Client: The target is the DUF3194 domain-containing protein from Thermocladium.

Target sequence: MVPLGQERPPAEAELSRIIEIASKATADFIVSKVPRDFLEGFNVNIEVMDPQSLLISVDVDVEVTDGDAKSLADEASQYCLNILDSLISMHLRGQLDGRSDSEIIGSIQEESRGSGGSSPKP

Starting minibinder: GRAKYIYPAGLPPIKVPGKPYESDDAMLRDIYELALEQYANSPEDIARFKVYFARLKARFEARRQ

A model of the two together, with the target as the first chain:
């Protein structure tokens, strides 16, 4: 065993964590958008097509009894892509370590609303 | 209903058809064509995408053995 002291986790393991976080968040998003009686099923598939260059495929399939399933699937896909982009950025800045998946997702959602600035008050 | 995207990190995602392709070659051709449309106004993004595409194509060809 040759410890390097400050060796970062392997990119593969952190990439798997990123994929799992994004997949769970996307599933929760879909469930939150449709009444439970209308959601027949869904599948969220995130595939790393090339880990060296981070070429990723996002494939969302949603089946509903009522409503626009294709529009929901597209909305969920875009949500997933935004989450992935944020997670990859956080990884590159070393901001995933020591934080729970829930804390990470919460911070991404706050940033997507835009940080509170000097917005005018009504 | 189905939605599918190819995301080369650092570039805007490319929306692709959700239906299965008839072959890997058909998929690769469609991805390339859609990417050229997506990145038409950015020669830098096209150049970066072509690097991603060459790697993707090589991985698919390696799987065919």
């Amino acid at each position: 065993m040759v410890p390097l002291g400050q060796e970062r986790p392997p990119a593969e393991a952190e990439l798997s964590r990123i994929i799992e976080i994004a997949s769970k968040a996307t599933a929760d998003f879909i469930v939150s958008k449709v009444p439970r009686d209308f959601l027949e099923g869904f599948n969220v598939n995130i595939e790393v097509m090339d880990p060296q260059s981070l070429l990723i495929s996002v494939d969302v399939d949603v089946e509903v009894t009522d409503g626009d399933a294709k529009s929901l699937a597209d909305e969920a896909s875009q949500y997933c892509l935004n989450i992935l982009d944020s997670l990859i950025s956080m990884h590159l800045r070393g901001q995933l370590d020591g934080r729970s998946d829930s804390e990470i997702i919460g911070s991404i959602q706050e940033e997507s609303r835009g940080s509170g600035g000097s917005s005018p008050k009504p | 209903g189905r939605a599918k995207y190819i995301y080369p990190a650092g570039l805007p995602p490319i929306k692709v058809p959700g239906k299965p392709y008839e072959s890997d070659d058909a998929m690769l051709r469609d991805i390339y064509e859609l990417a050229l449309e997506q990145y038409a106004n950015s020669p830098e993004d096209i150049a970066r995408f072509k690097v991603y595409f060459a790697r993707l194509k090589a991985r698919f060809e390696a799987r065919r053995q």

Consultant: Every structure and every effect on binding described here comes from computation, not measurement.

Client: What happens with Ala3 to Leu, in the binder's first strand?

Consultant: Computed binding goes down sharply, so the edit is dropped. Ala3 pairs backbones with target Val60 and nestles against target Ala73 and Asp74. With leucine, the binder cannot be placed reliably, which suggests too little room beside the target helix.

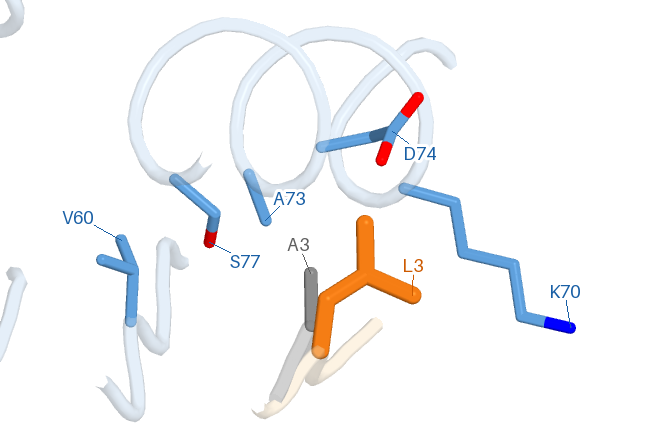
Ala3 to Leu near target Val60, Ala73 and Asp74, with the old side chain gray, the new one orange and target residues blue. These views use one predicted model apiece and draw its polar contacts as dashes; the description keeps to bonds found in a majority of the models.

Client: And Gly1 to Tyr and Ala3 to Gly, with Phe60 to Ile in the second helix?

Consultant: That is a poorer predicted binder and is not kept. Tyr1 reaches target Lys70, but Gly3 loses alanine's fit against target Ala73 and Asp74, and Ile60 loses a faint contact with target Met49. Their effects cannot be separated.

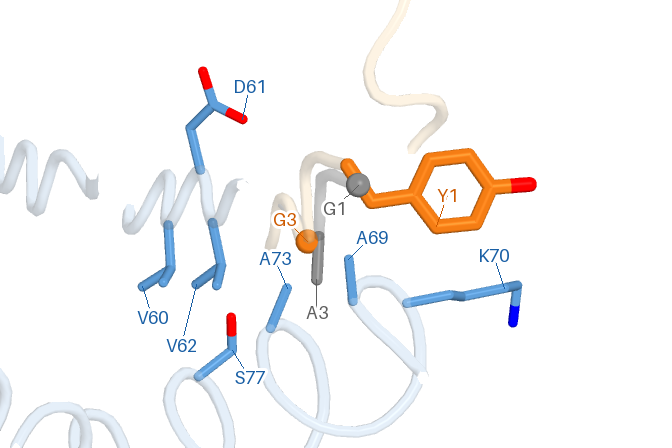
Gly1 to Tyr and Ala3 to Gly, near target Val60, Val62, Lys70 and Ala73.

Client: What about Tyr52 to Arg, in the second helix?

Consultant: Computed binding goes up, and this becomes the parent sequence. Both side chains rest on target Ser53, so that contact does not explain the gain. Elsewhere, binder Ile6 picks up target Leu55 and binder Met27 meets target Met49, though binder Arg59 loses its salt bridge to target Asp50.

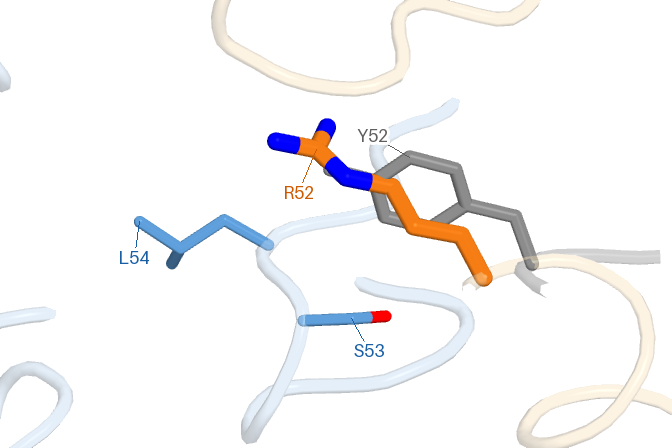
Tyr52 to Arg, beside target Ser53 and Leu54.

Client: Arg29 to Gln, in the first helix?

Consultant: Computed binding is about the same, and Arg29 stays. Neither side chain steadily touches the target.

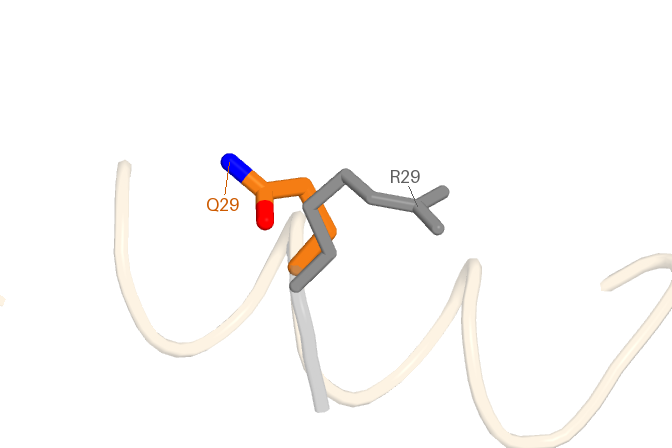
Arg29 to Gln, with no target residue close enough to draw.

Client: This step combines Ala3 to Tyr, Lys4 to Arg, Ala9 to Leu and Arg52 to Tyr.

Consultant: It is a far poorer predicted binder and is discarded. The binder shifts: its Tyr3 takes over Tyr5's backbone pairing with target Val58, and its Gly1 releases target Val62. Bulk at position 3 may push the strand out of register, though the other edits could contribute.

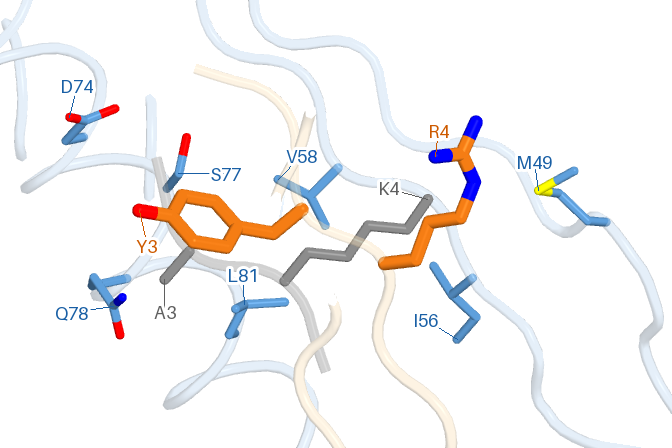
Ala3 to Tyr and Lys4 to Arg, with the old binder laid onto the new pose, near target Val58, Ser77 and Leu81.

Client: How does Ala9 to Phe fare, in the loop after the strand?

Consultant: Computed binding barely moves, so the parent sequence stands. The ring keeps alanine's contact with target Leu54 and adds target Asp85, Ile88 and Leu92. Covering more of this largely hydrophobic patch is evidently not enough by itself.

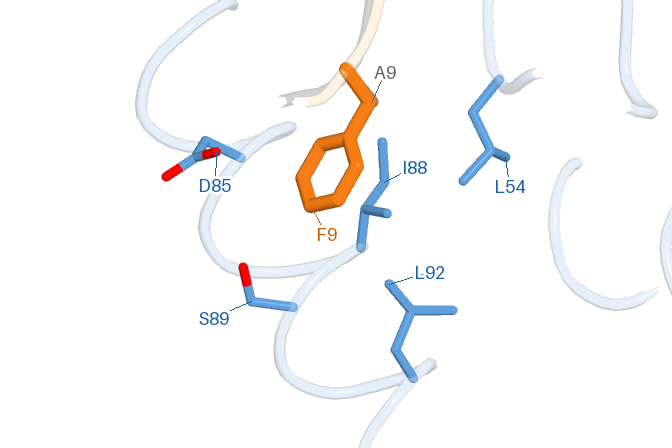
Ala9 to Phe, near target Leu54, Asp85, Ile88 and Leu92.

Client: And Lys15 to Arg, in a loop?

Consultant: Computed binding is essentially unchanged, and Lys15 stays. Either positive side chain forms a salt bridge with target Asp74, although arginine also approaches the like charge of target Lys70.

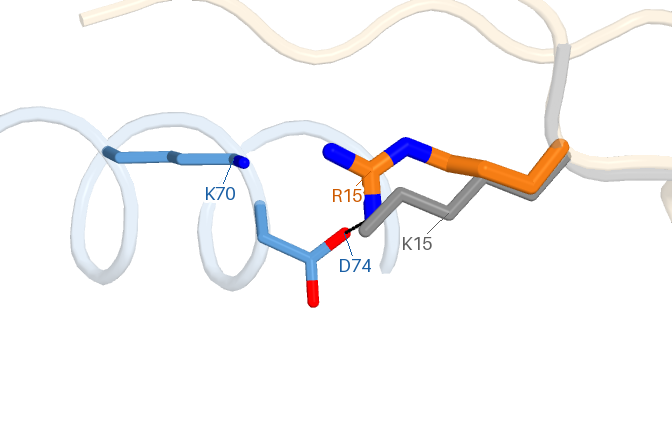
Lys15 to Arg, near target Lys70 and Asp74.

Client: What of Pro8 to Ala at the strand's end, with Arg52 to Tyr and Lys57 to Arg?

Consultant: This is a better predicted binder, and all three edits enter the parent sequence. Tyr52 lies against target Ser53 and Leu55, Ala8 only grazes the target, and Arg57 has no lasting contact. Binder Tyr7 gains packing against target Ile56, Asp85 and Ile88, perhaps because the strand settles differently without proline. Arginine was favored at 52 earlier, so tyrosine's return cannot simply take the credit.

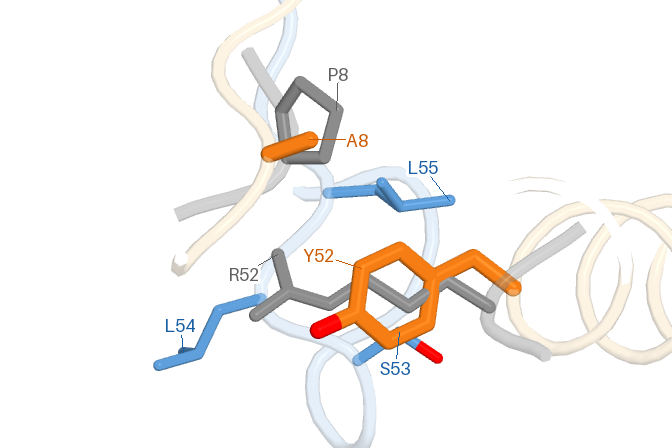
Arg52 to Tyr and Pro8 to Ala, beside target Ser53, Leu54 and Leu55.

Client: Gly1 to Asp, Arg2 to Tyr and Ala9 to His?

Consultant: Computed binding goes down, and none is kept. Asp1 and His9 touch more of the target, but two salt bridges disappear: binder Arg2 to target Asp59, and binder Lys15 to target Asp74. Losing charge partners on this acidic surface is a plausible cost.

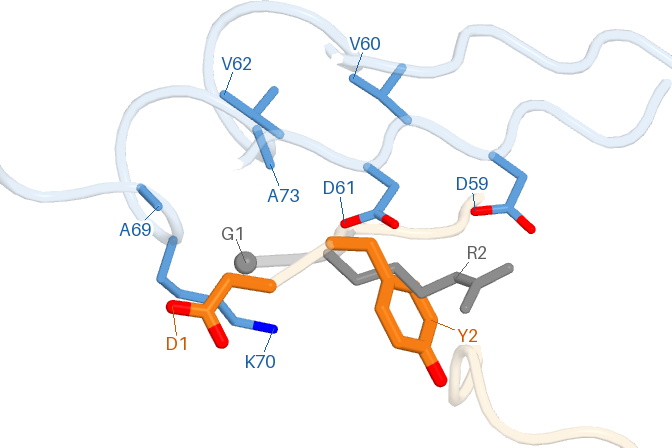
Gly1 to Asp and Arg2 to Tyr, near target Asp59, Asp61 and Lys70.

Client: What does Asp30 to Glu do, in the first helix?

Consultant: It leaves computed binding about level and is not adopted. Neither acid engages the target consistently.

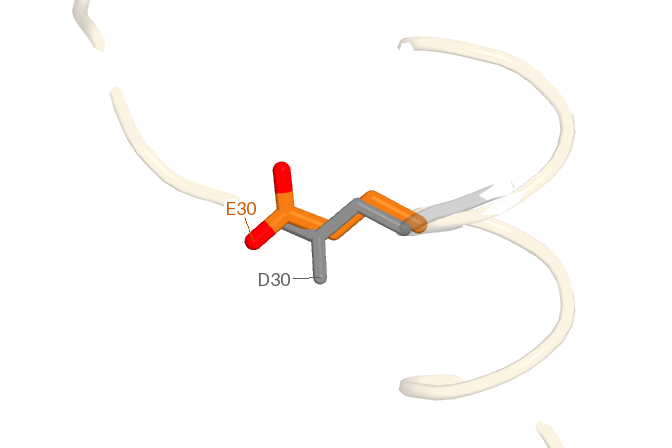
Asp30 to Glu, with no target residue close enough to draw.

Client: Now the loop edits Ala9 to Phe, Leu11 to Gly, Gly18 to Pro and Asn41 to Asp.

Consultant: Computed binding goes up, making this the parent sequence. Phe9 covers target Leu54, Ile88 and Leu92, Pro18 brushes target Asp59, and Gly11 and Asp41 make no regular contact. Binder Ile6 also regains target Leu55 and Ser57. Since Phe9 alone made little difference earlier, the gain probably depends on the other edits or the changed parent sequence.

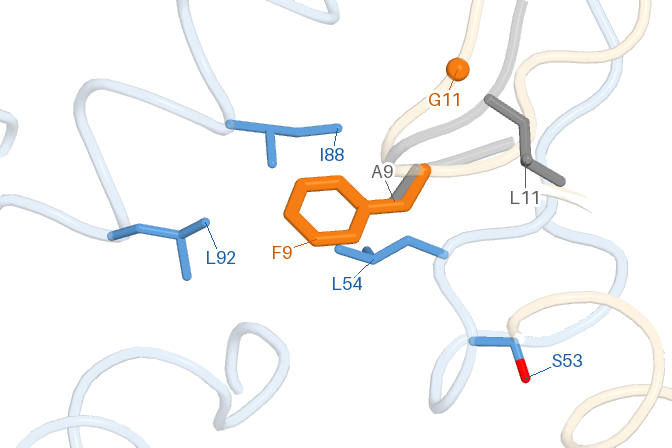
Ala9 to Phe and Leu11 to Gly, near target Leu54, Ile88 and Leu92.

Client: Ala8 to Asp and Lys15 to Ala, with Arg63 to Leu in the second helix?

Consultant: The result is a much poorer predicted binder, so the parent sequence stays. Binder positions 15 and 63 lose their salt bridges to target Asp74 and Asp50, respectively, while Asp8 sets a charge against hydrophobic target Leu55. Any of these could hurt.

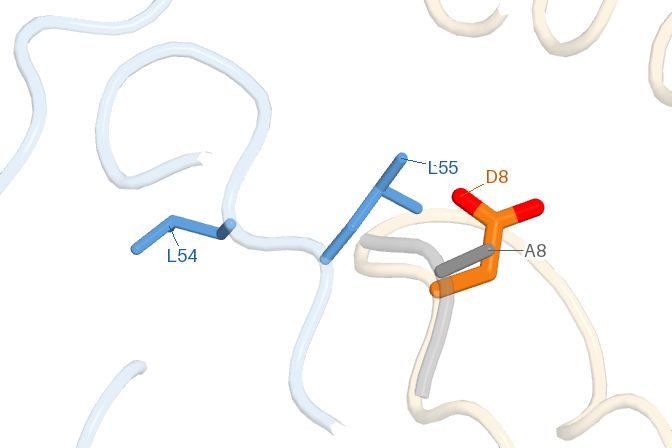
Ala8 to Asp, beside target Leu54 and Leu55.

Client: How about Tyr21 to Trp in a loop, with Asp45 to Asn and Val51 to Ala in the second helix?

Consultant: That gives a better predicted binder and a new parent sequence. The larger ring of Trp21 reaches target Met49, where tyrosine had no stable contact, and binder Phe9 gains a backbone hydrogen bond to target Leu54. Asn45 and Ala51 stay off the interface, so tryptophan is the likeliest contributor, though it is not tested alone.

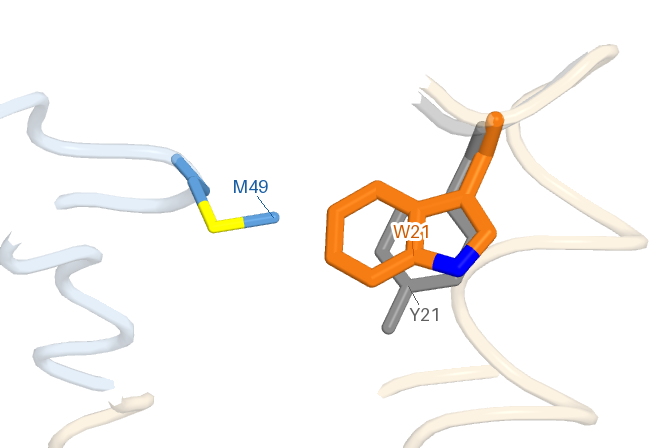
Tyr21 to Trp, beside target Met49.

Client: Gly1 to Tyr, Lys4 to Arg and Phe9 to Tyr?

Consultant: Computed binding goes down steeply, and the edits are dropped. Tyr1 leans on the target helix and Arg4 forms a salt bridge with target Asp59. However, Tyr9 lacks the backbone bond to target Leu54, and binder Tyr5 loses its hydrogen bond to target Gln78. The new contacts may come at the expense of the strand's fit.

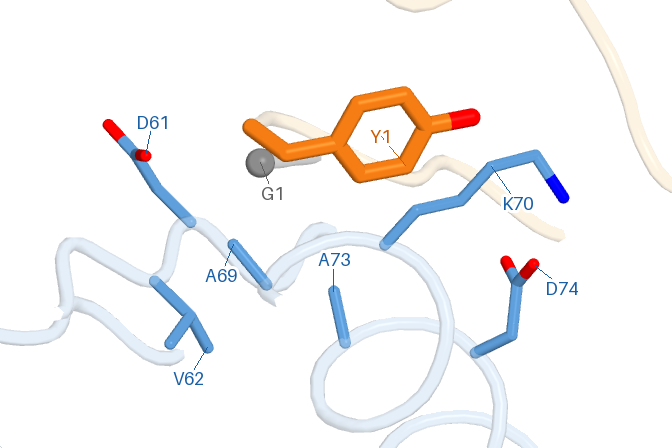
Gly1 to Tyr, near target Val62, Ala69, Lys70 and Ala73.

Client: What follows from Ala3 to Gln, Tyr5 to Phe and Tyr7 to Asp, all in the strand?

Consultant: A far poorer predicted binder, which is set aside. Phe5 lacks the hydroxyl that bonded to target Asp74 and Gln78. Asp7 gives up target Ile56 and Ile88 and puts a negative charge beside target Asp85, formerly a hydrogen-bond partner. Gln3 adds bulk where space seems tight. Each may share in the loss.

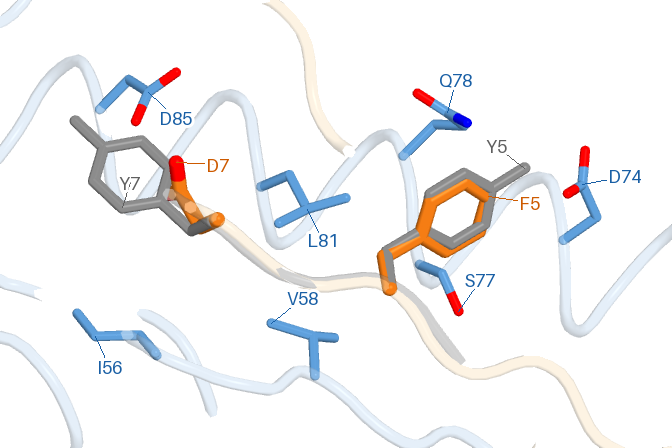
Tyr5 to Phe and Tyr7 to Asp, near target Asp74, Gln78, Leu81 and Asp85.

Client: And Ala3 to Ser, Ile6 to Val and Tyr52 to His?

Consultant: Computed binding goes down a long way, so the parent sequence is retained. Ser3 adds a hydrogen bond to target Asp74, but the shorter Val6 loses target Met49 and Ser57, and His52 no longer holds target Ser53 or Leu55. The lost packing may outweigh the new bond.

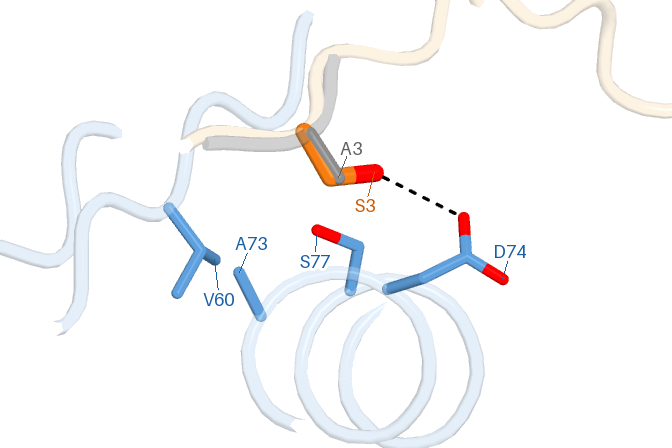
Ala3 to Ser, near target Val60, Ala73, Asp74 and Ser77.

Client: Ile31 to Phe, in the first helix?

Consultant: It makes a much poorer predicted binder and is rejected. Ile31 only skims target Met49, whereas Phe31 presses on target Leu55, and binder Ile6 loses target Ser57. These contacts hardly explain so large a drop; the ring might disturb the binder's own packing.

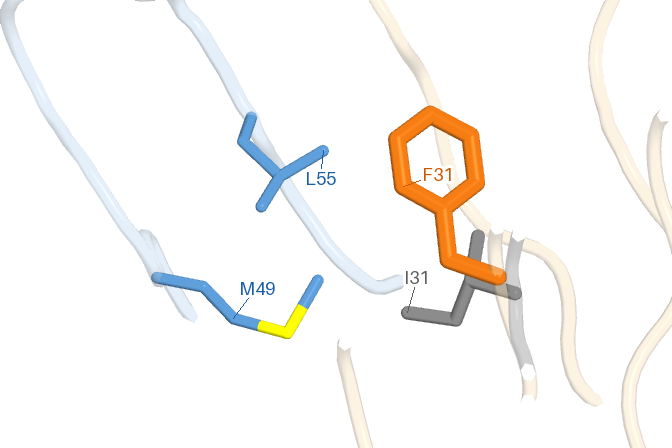
Ile31 to Phe, near target Met49 and Leu55.

Client: Which design comes out best?

Consultant: The parent sequence from the Trp21 step, a far better predicted binder than the start. It carries Pro8 to Ala, Ala9 to Phe, Leu11 to Gly, Gly18 to Pro, Tyr21 to Trp, Asn41 to Asp, Asp45 to Asn, Val51 to Ala and Lys57 to Arg.

Final sequence: GRAKYIYAFGGPPIKVPPKPWESDDAMLRDIYELALEQYADSPENIARFKAYFARLRARFEARRQ

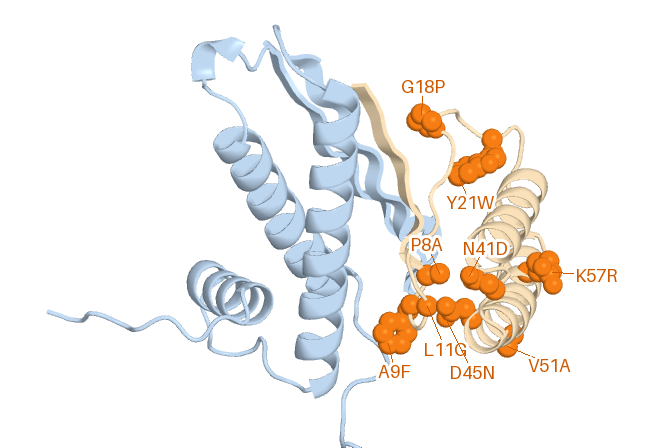
The final complex, with the target pale blue, the binder pale orange and side chains that differ from the start as orange spheres.

Client: So what does this target want from a binder?

Consultant: The predictions favor a strand that pairs backbones with the target from Leu54 to Val62. Facing the target helix, they favor a small alanine at binder position 3, and tyrosines at 5 and 7, whose rings cover target Leu81 while their hydroxyls reach target Asp74, Gln78 and Asp85. Binder Ile6, Trp21 and Tyr52 supply large side chains around target Met49 and Leu55, and Phe9 suits the patch at target Ile88 without helping on its own. Positive side chains at binder positions 2, 15, 59 and 63 meet the target's aspartates.

They disfavor bulk at binder positions 3 and 31, as single edits show. Combined edits suggest, less firmly, avoiding acids at 7 and 8, smaller side chains at 6 and 52, and new contacts that cost the strand its existing hydrogen bonds or salt bridges.